The target is an ASCH domain-containing protein from Gammaproteobacteria.

Target sequence: MKALSIRQPWAWLIVNGFKGVENRSWHTKYRGPILVHAAKGLTRREYDEAYRFVEGIDPLLAGMIPSFEVILRGGIVGFTHIINSVDQATADPWFVGPKGFILSTSGVLPFTPLKGRLSFFETGLGLSPRNKSFVLVPEEEL

Starting minibinder sequence: DEKRVEELKQKLEKAVKEGKVDKDSLRKVLKDYSEDEADEVVERFKEDIDFEKDPSYKKLYDNLTEIYQE

Co-folded model of the target and the binder:
């Protein structure tokens, strides 16, 4: 299954269904499911800036974000679906641009450590239904 | 910025031609460019290059990944 590496806390916001846009400098023609990989790199300054940005949109939501010390990084944290790639989404407070992937149908997965890669990358993993949720399994088991 | 992304792409193409795709060589090229700009260049390379079938571009991709994941 295809994955995209996204810095925290943005990955957390996406998989929990709060953020419906991923900001990038490039367009994609891909439409469909992706795994959300939480990037390993994060400084406290970057986290604090992101926290303040979220706080400006919804202070209660900002308070729900895991702290810098405990937020999970360096692995798969969930999934979403890319439904469009746009140059503008002025009604969406999460859109910063210059381009945006419009996301739908997100979900949290158990954390799976994995090295990230630039751009979209194949993981060799896929989603398997389990107990009203999903788990990641090797694609050969599907 | 379109101009910056095209400049980075050309520098990385040159690095591949010269066999200078080791991490230290790539850090010098990437010093002035963001992860987002490198991310876009990789997407552009994928239009014409299969990273799994081209050893020099595979090494480029792997080392770019390690630089930004360190």
């Amino acid at each position: 299954m295809k994955a995209l590496s996204i810095r925290q806390p943005w990955a957390w916001l996406i998989v929990n269904g709060f953020k419906g846009v991923e900001n990038r400098s490039w367009h994609t023609k891909y439409r469909g499911p992706i795994l959300v990989h939480a990037a390993k790199g994060l400084t406290r300054r970057e986290y604090d800036e992101a926290y303040r940005f979220v706080e400006g949109i919804d202070p209660l939501l900002a308070g729900m974000i895991p702290s810098f010390e405990v937020i999970l990084r360096g692995g798969i944290v969930g999934f979403t679906h890319i439904i469009n790639s746009v140059d503008q989404a002025t009604a969406d407070p999460w859109f910063v641009g210059p381009k945006g992937f419009i996301l739908s149908t997100s979900g949290v997965l158990p954390f799976t450590p994995l090295k990230g890669r630039l751009s979209f990358f194949e993981t060799g993993l896929g989603l398997s239904p389990r107990n009203k949720s999903f788990v990641l399994v090797p694609e050969e088991e599907l | 910025d379109e101009k910056r992304v095209e400049e980075l792409k050309q520098k990385l193409e040159k690095a591949v031609k010269e066999g200078k795709v080791d991490k230290d060589s790539l850090r010098k090229v990437l010093k002035d460019y963001s992860e987002d700009e490198a991310d876009e260049v990789v997407e552009r390379f994928k239009e014409d290059i299969d990273f799994e079938k081209d050893p020099s571009y595979k090494k480029l991709y792997d080392n770019l990944t390690e630089i930004y994941q360190e």

The structures and binding effects described here are all computed rather than measured.

## Step 1: Glu35Val, Val42Leu and Glu66Leu

These swaps are predicted to destabilize the complex severely. In the starting design, the binder's Glu35 and Glu66 form salt bridges with the target's Arg7 and Lys115, respectively, while binder Val42 rests against target Leu118 and Ser119. Valine and leucine cannot replace those charge pairs, which may contribute to the loss, but the variant has no reliable pose to inspect. The starting sequence remains the working design.

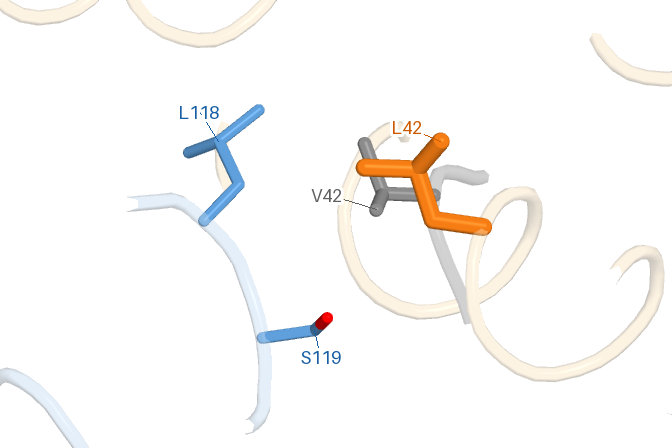
Val42Leu beside target Leu118 and Ser119, with the old side chain in gray, the new one in orange and target residues in blue. In every panel, a dashed line is a polar contact in that particular model; some don't hold up in repeat predictions, and the text doesn't count them.

## Step 2: Asp36His and Val42Gln

Predicted affinity worsens sharply with this pair. Binder Asp36 only grazes target Ser25 and Trp26, whereas Val42 offers a nonpolar surface to target Leu118. A longer, polar glutamine may suit that spot poorly, though the variant cannot be placed with confidence and neither swap is tested alone. Both are dropped.

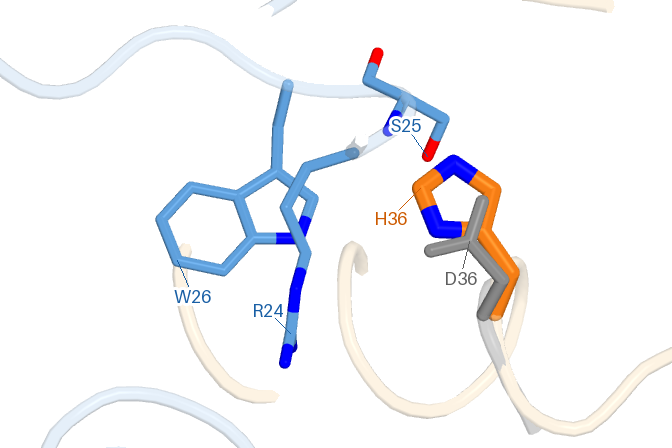
Asp36His near target Arg24, Ser25 and Trp26, with the variant laid onto the earlier design's pose.

## Step 3: Glu40Tyr and Tyr61Ala

With these swaps, the binder is expected to bind less readily. Its Glu40 hydrogen-bonds to target Ser25 and leans on Trp26. Its Tyr61 lies against target Arg117 and Leu118 and hydrogen-bonds to the latter's backbone. Alanine offers neither ring nor hydroxyl, a plausible cost, but the new pose is too uncertain to confirm it. The working design stays put.

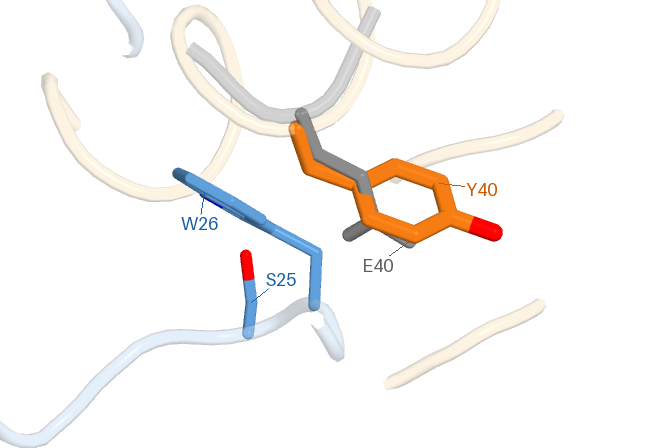
Glu40Tyr beside target Ser25 and Trp26.

## Step 4: Glu40Ala and Glu43Asn

This pair stabilizes the modelled complex. Both new side chains still touch target Trp26, but position 40 gives up its hydrogen bond to target Ser25, and both position 43 and binder Lys46 lose theirs to target Ser119.

Those losses do not explain a gain. One possibility is that shorter, neutral side chains sit more comfortably by the tryptophan than glutamates, which are costly to pull away from water. Both swaps enter the working design.

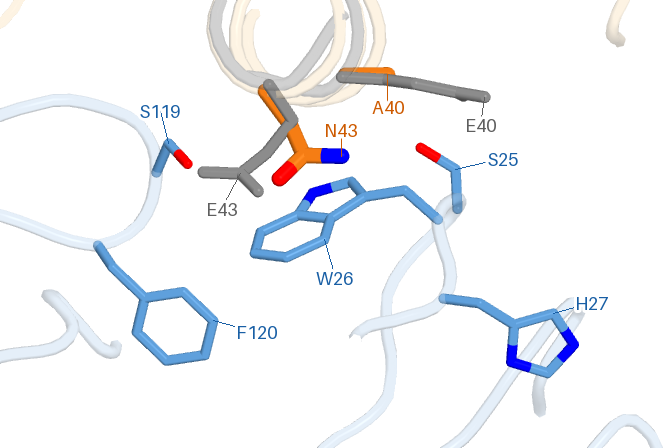
Glu43Asn and Glu40Ala near target Ser25, Trp26 and Ser119.

## Step 5: Thr65Asn and Tyr68Phe

Predicted affinity improves with these swaps. Binder Thr65 touches target Lys115 and Arg117; asparagine keeps the arginine contact and adds a hydrogen bond to the backbone of target Leu118. Binder Phe68 only brushes that leucine, where tyrosine sat against it.

Elsewhere, binder Asn43 gains a hydrogen bond to target Ser119, while binder Leu64 and Gln69 lose their packing with target Leu118 and Gly116. The new hydrogen bonds may outweigh the looser packing. Both swaps are kept.

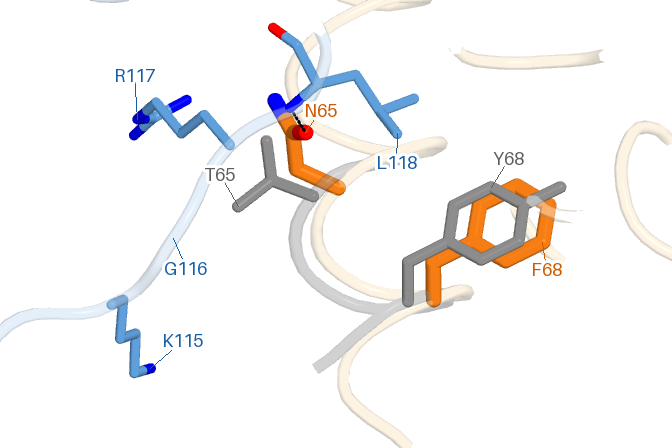
Thr65Asn and Tyr68Phe along the target loop from Lys115 to Leu118.

## Step 6: Ala40Ile and Asn43Met

This variant is predicted to bind far less readily. In the working design, Ala40 skims target Ser25 and Trp26, and Asn43 both touches that tryptophan and hydrogen-bonds to target Ser119. Methionine is a poor hydrogen-bonding partner, and the added bulk may crowd the site, although no dependable pose emerges to show it. Neither swap is kept.

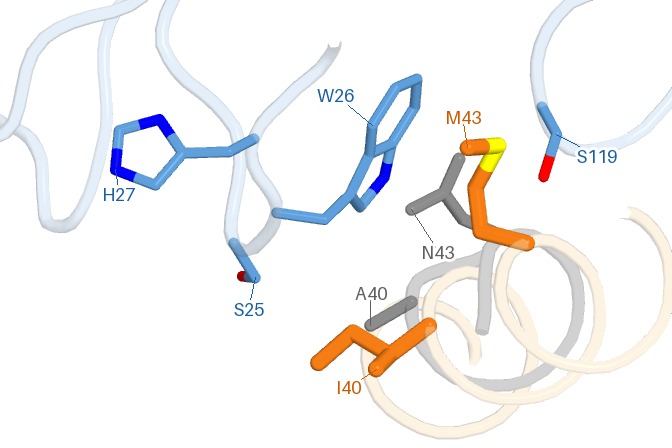
Asn43Met and Ala40Ile near target Ser25, Trp26 and Ser119.

## Step 7: Asn43Ser

Asn43Ser is predicted to stabilize the complex. Like asparagine, serine touches target Trp26 and hydrogen-bonds to target Ser119, so the contacts alone do not explain the difference. Perhaps its compact hydroxyl does the same job with less crowding. As a lone swap, it earns the credit, and Ser43 joins the working design.

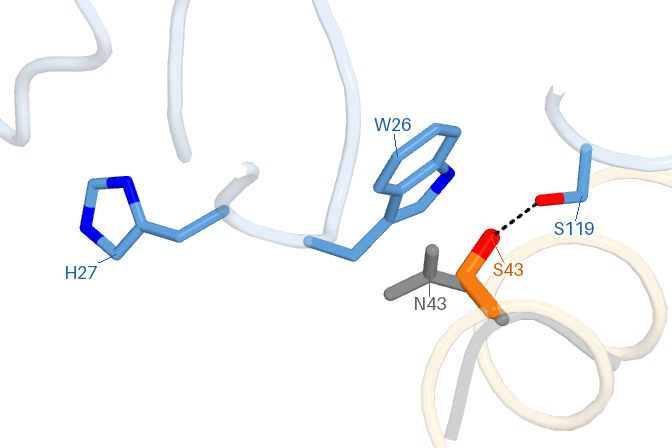
Asn43Ser with target Trp26, His27 and Ser119.

## Step 8: Asp39Ile and Tyr61Trp

Computed affinity falls steeply with this pair. Binder Asp39 ties together separate stretches of the target, with a salt bridge to Arg24 and hydrogen bonds to Trp26 and the Ser119 backbone. Isoleucine merely rests against target Trp26 and Leu118. The binder's Glu35 also loses its salt bridge, and both it and Val42 come away from target Leu118.

Binder Trp61 keeps the backbone hydrogen bond but trades packing against target Leu118 for Phe121. The broken polar network at 39 seems the likelier culprit, though both swaps may matter. Both are discarded.

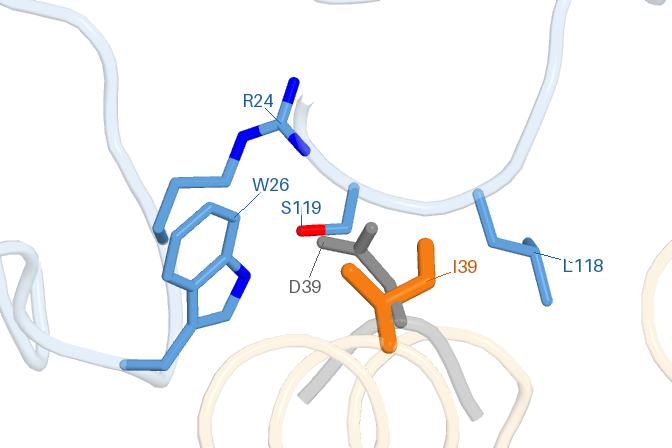
Asp39Ile among target Arg24, Trp26, Leu118 and Ser119.

## Step 9: Phe68Tyr

With Phe68Tyr, the binder is expected to bind about as before. The restored tyrosine sits more firmly against target Leu118, and binder Glu2 picks up a salt bridge with target Lys99, without a clear payoff. This suggests that Thr65Asn drove the gain in step 5. The working design keeps Phe68.

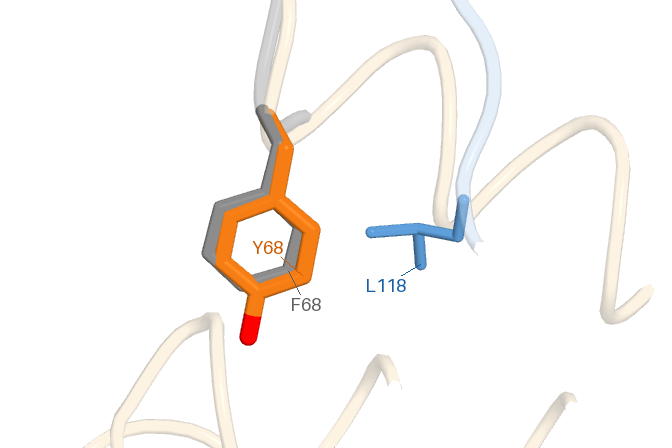
Phe68Tyr beside target Leu118.

## Step 10: Asp39His

Asp39His strongly destabilizes the modelled complex. Histidine touches target Trp26, Leu118 and Ser119 and preserves the hydrogen bond to the Ser119 backbone, but the salt bridge to target Arg24 and the hydrogen bond to Trp26 disappear. Binder Glu35 also leaves target Leu118.

New contacts from binder Asp36 to target Arg24 and Ser25 do not compensate. This lone swap shows that position 39 matters, probably because a short, negatively charged side chain can satisfy the arginine and tryptophan at once. Asp39 stays.

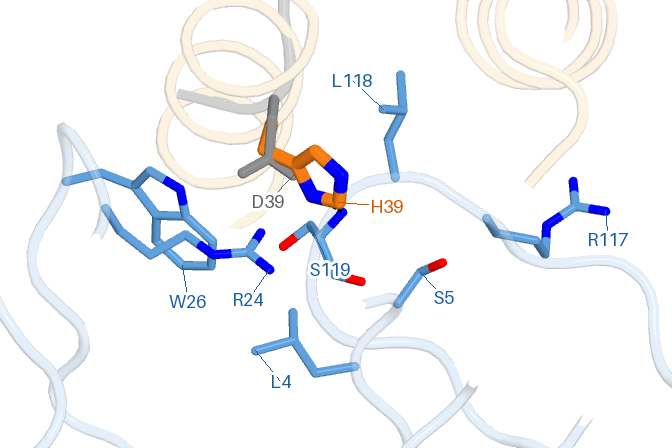
Asp39His among target residues including Arg24, Trp26, Leu118 and Ser119.

## Step 11: Tyr61Arg and Phe68Met

Predicted affinity is much worse with these swaps. Binder Arg61 makes no lasting target contact, forfeiting the tyrosine's packing and backbone hydrogen bond. Its positive charge may be unwelcome beside target Arg117. Binder Met68 meets target Leu118 more fully than phenylalanine does, while binder Glu35 loses touch with it. The contacts point toward position 61 as the problem, and the pair is set aside.

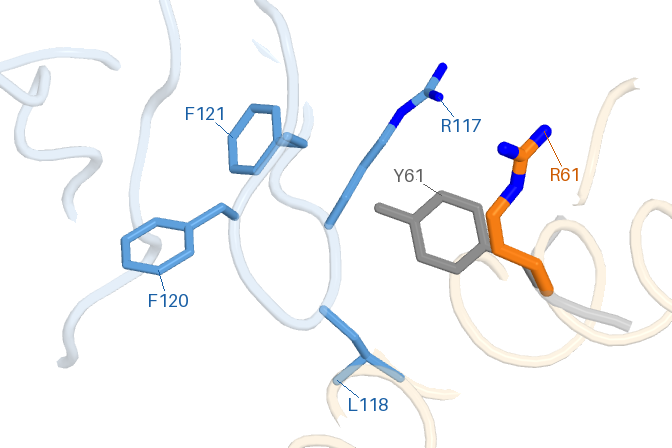
Tyr61Arg near target Arg117, Leu118, Phe120 and Phe121.

## Step 12: Glu52Asp, Asp62Glu and Gln69Asn

With this trio, the binder is predicted to bind more readily. Position 52, in a binder loop, has no stable target contact before or after, and position 62 loses a faint touch on target Arg117. Asn69 keeps the hydrogen bond to the backbone of target Gly116 but no longer lies against Lys115.

Meanwhile, the salt bridge to target Arg7 passes from binder Glu35 to Asp36, and binder Ala40 eases off target Trp26. None of this clearly accounts for the gain. All three swaps are carried forward.

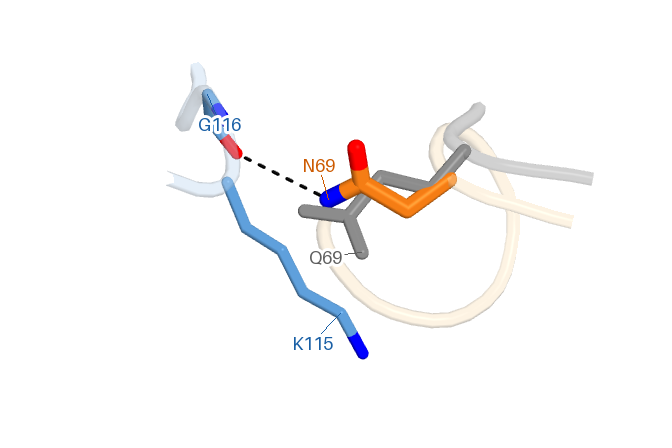
Gln69Asn beside target Lys115 and Gly116.

## Step 13: Val29Ile, Asp39His and Ser43Gln

These swaps are predicted to destabilize the complex greatly. Binder position 29 stays off the interface, and Gln43 keeps serine's hydrogen bond to target Ser119 but lacks the one serine now makes to Trp26. His39 again gives up the salt bridge to target Arg24 and its own hydrogen bond to Trp26. Given step 10, histidine could explain much of the loss. The working design is unchanged.

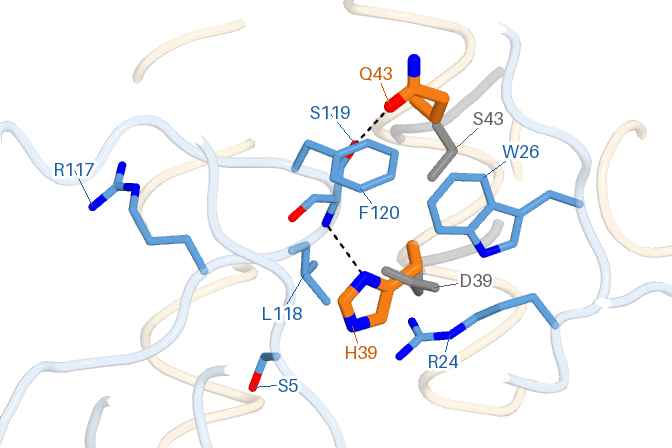
Asp39His and Ser43Gln near target Arg24, Trp26, Leu118 and Ser119.

## Step 14: Ala40Asn and Phe68Leu

Predicted affinity is roughly maintained with this pair. Where alanine makes only glancing contact, Asn40 hydrogen-bonds to target Ser25 and touches Trp26. Leu68 sits against target Leu118, as Phe68 now does. However, binder Glu35 loses that leucine and binder Asp36 loses its salt bridge to target Arg7, so gains and losses may cancel. Neither swap is adopted.

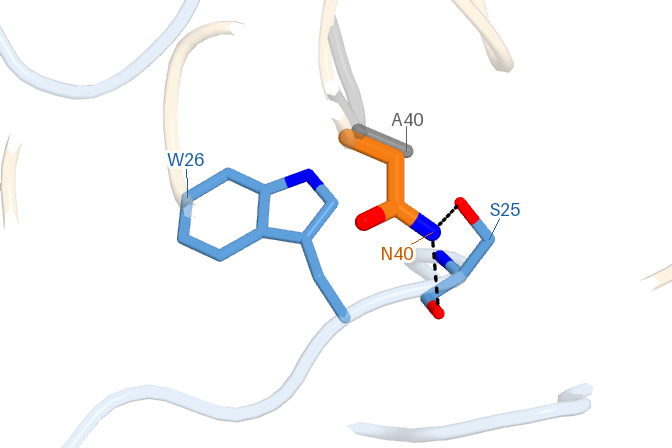
Ala40Asn beside target Ser25 and Trp26.

## Step 15: Asp1Ser, Ser43Asp and Lys46Gln

This variant is expected to bind much less readily. Binder position 1 makes no lasting contact either way. Asp43 touches target Trp26 but loses serine's hydrogen bonds to it and to Ser119. Gln46 bonds to target Ser119 in place of lysine's bond to the Phe120 backbone.

Binder Asp39 also loses its hydrogen bond to target Trp26, and binder Asp36 its salt bridge. A second negative charge one helical turn from Asp39 may be upsetting the network. All three swaps are dropped.

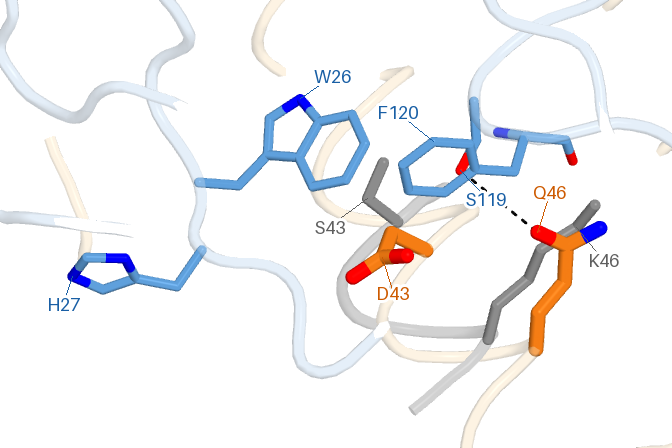
Ser43Asp and Lys46Gln near target Trp26, Ser119 and Phe120.

## Step 16: Asp39Tyr and Arg44Leu

This pair leaves the modelled complex far less stable. Binder Tyr39 spreads across target Leu4, Trp26, Leu118 and Ser119 but makes none of aspartate's polar bonds. Arg44Leu removes only a light touch on target Ser25. Broader packing again seems a poor substitute for the charge at 39, and neither swap is kept.

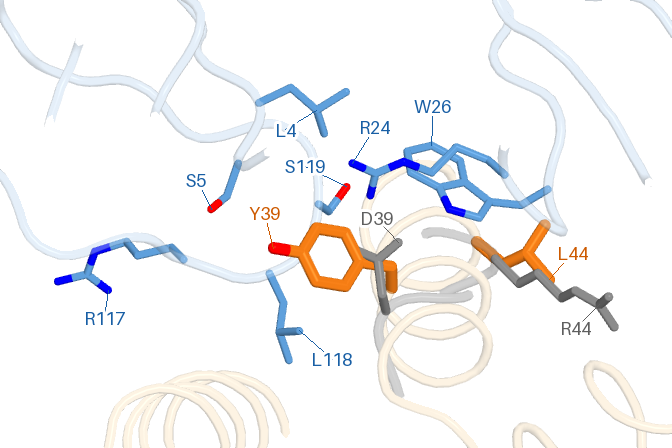
Asp39Tyr and Arg44Leu with target residues including Leu4, Arg24, Trp26 and Leu118.

## What this target wants

The best design is the one from step 12, predicted to bind far better than the start. It carries Glu40Ala, Glu43Ser, Glu52Asp, Asp62Glu, Thr65Asn, Tyr68Phe and Gln69Asn.

Final sequence: DEKRVEELKQKLEKAVKEGKVDKDSLRKVLKDYSEDEADAVVSRFKEDIDFDKDPSYKKLYENLNEIFNE

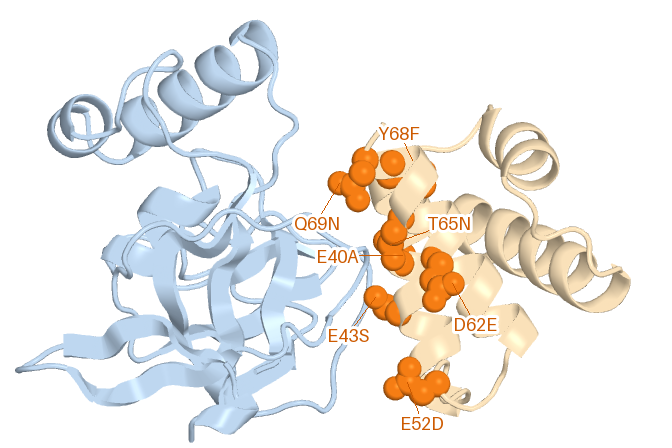
The final complex, with the target in pale blue, the binder in pale orange and side chains that differ from the start as orange spheres.

On the binder's third helix, the predictions favor aspartate at 39, linking target Arg24, Trp26 and the Ser119 backbone. They favor a small, neutral hydrogen-bonding residue at 43, with serine ahead of asparagine, and accept alanine or asparagine at 40. Around these, the best design keeps Val42 against target Leu118, an acidic side chain paired with target Arg7, and Lys46 bonded to the backbone of target Phe120.

On the fourth helix, they favor Tyr61 against target Arg117 and Leu118, with asparagines at 65 and 69 bonding to that loop's backbone. Binder Leu64 and Phe68 complete the packing around the target's leucine, and position 68 appears to tolerate tyrosine or leucine too.

Above all, the predictions argue against replacing Asp39. They also disfavor bulky or acidic residues at 43, large hydrophobic ones at 40, and changes to Val42 or Tyr61, though those lessons come from combined swaps and are less certain.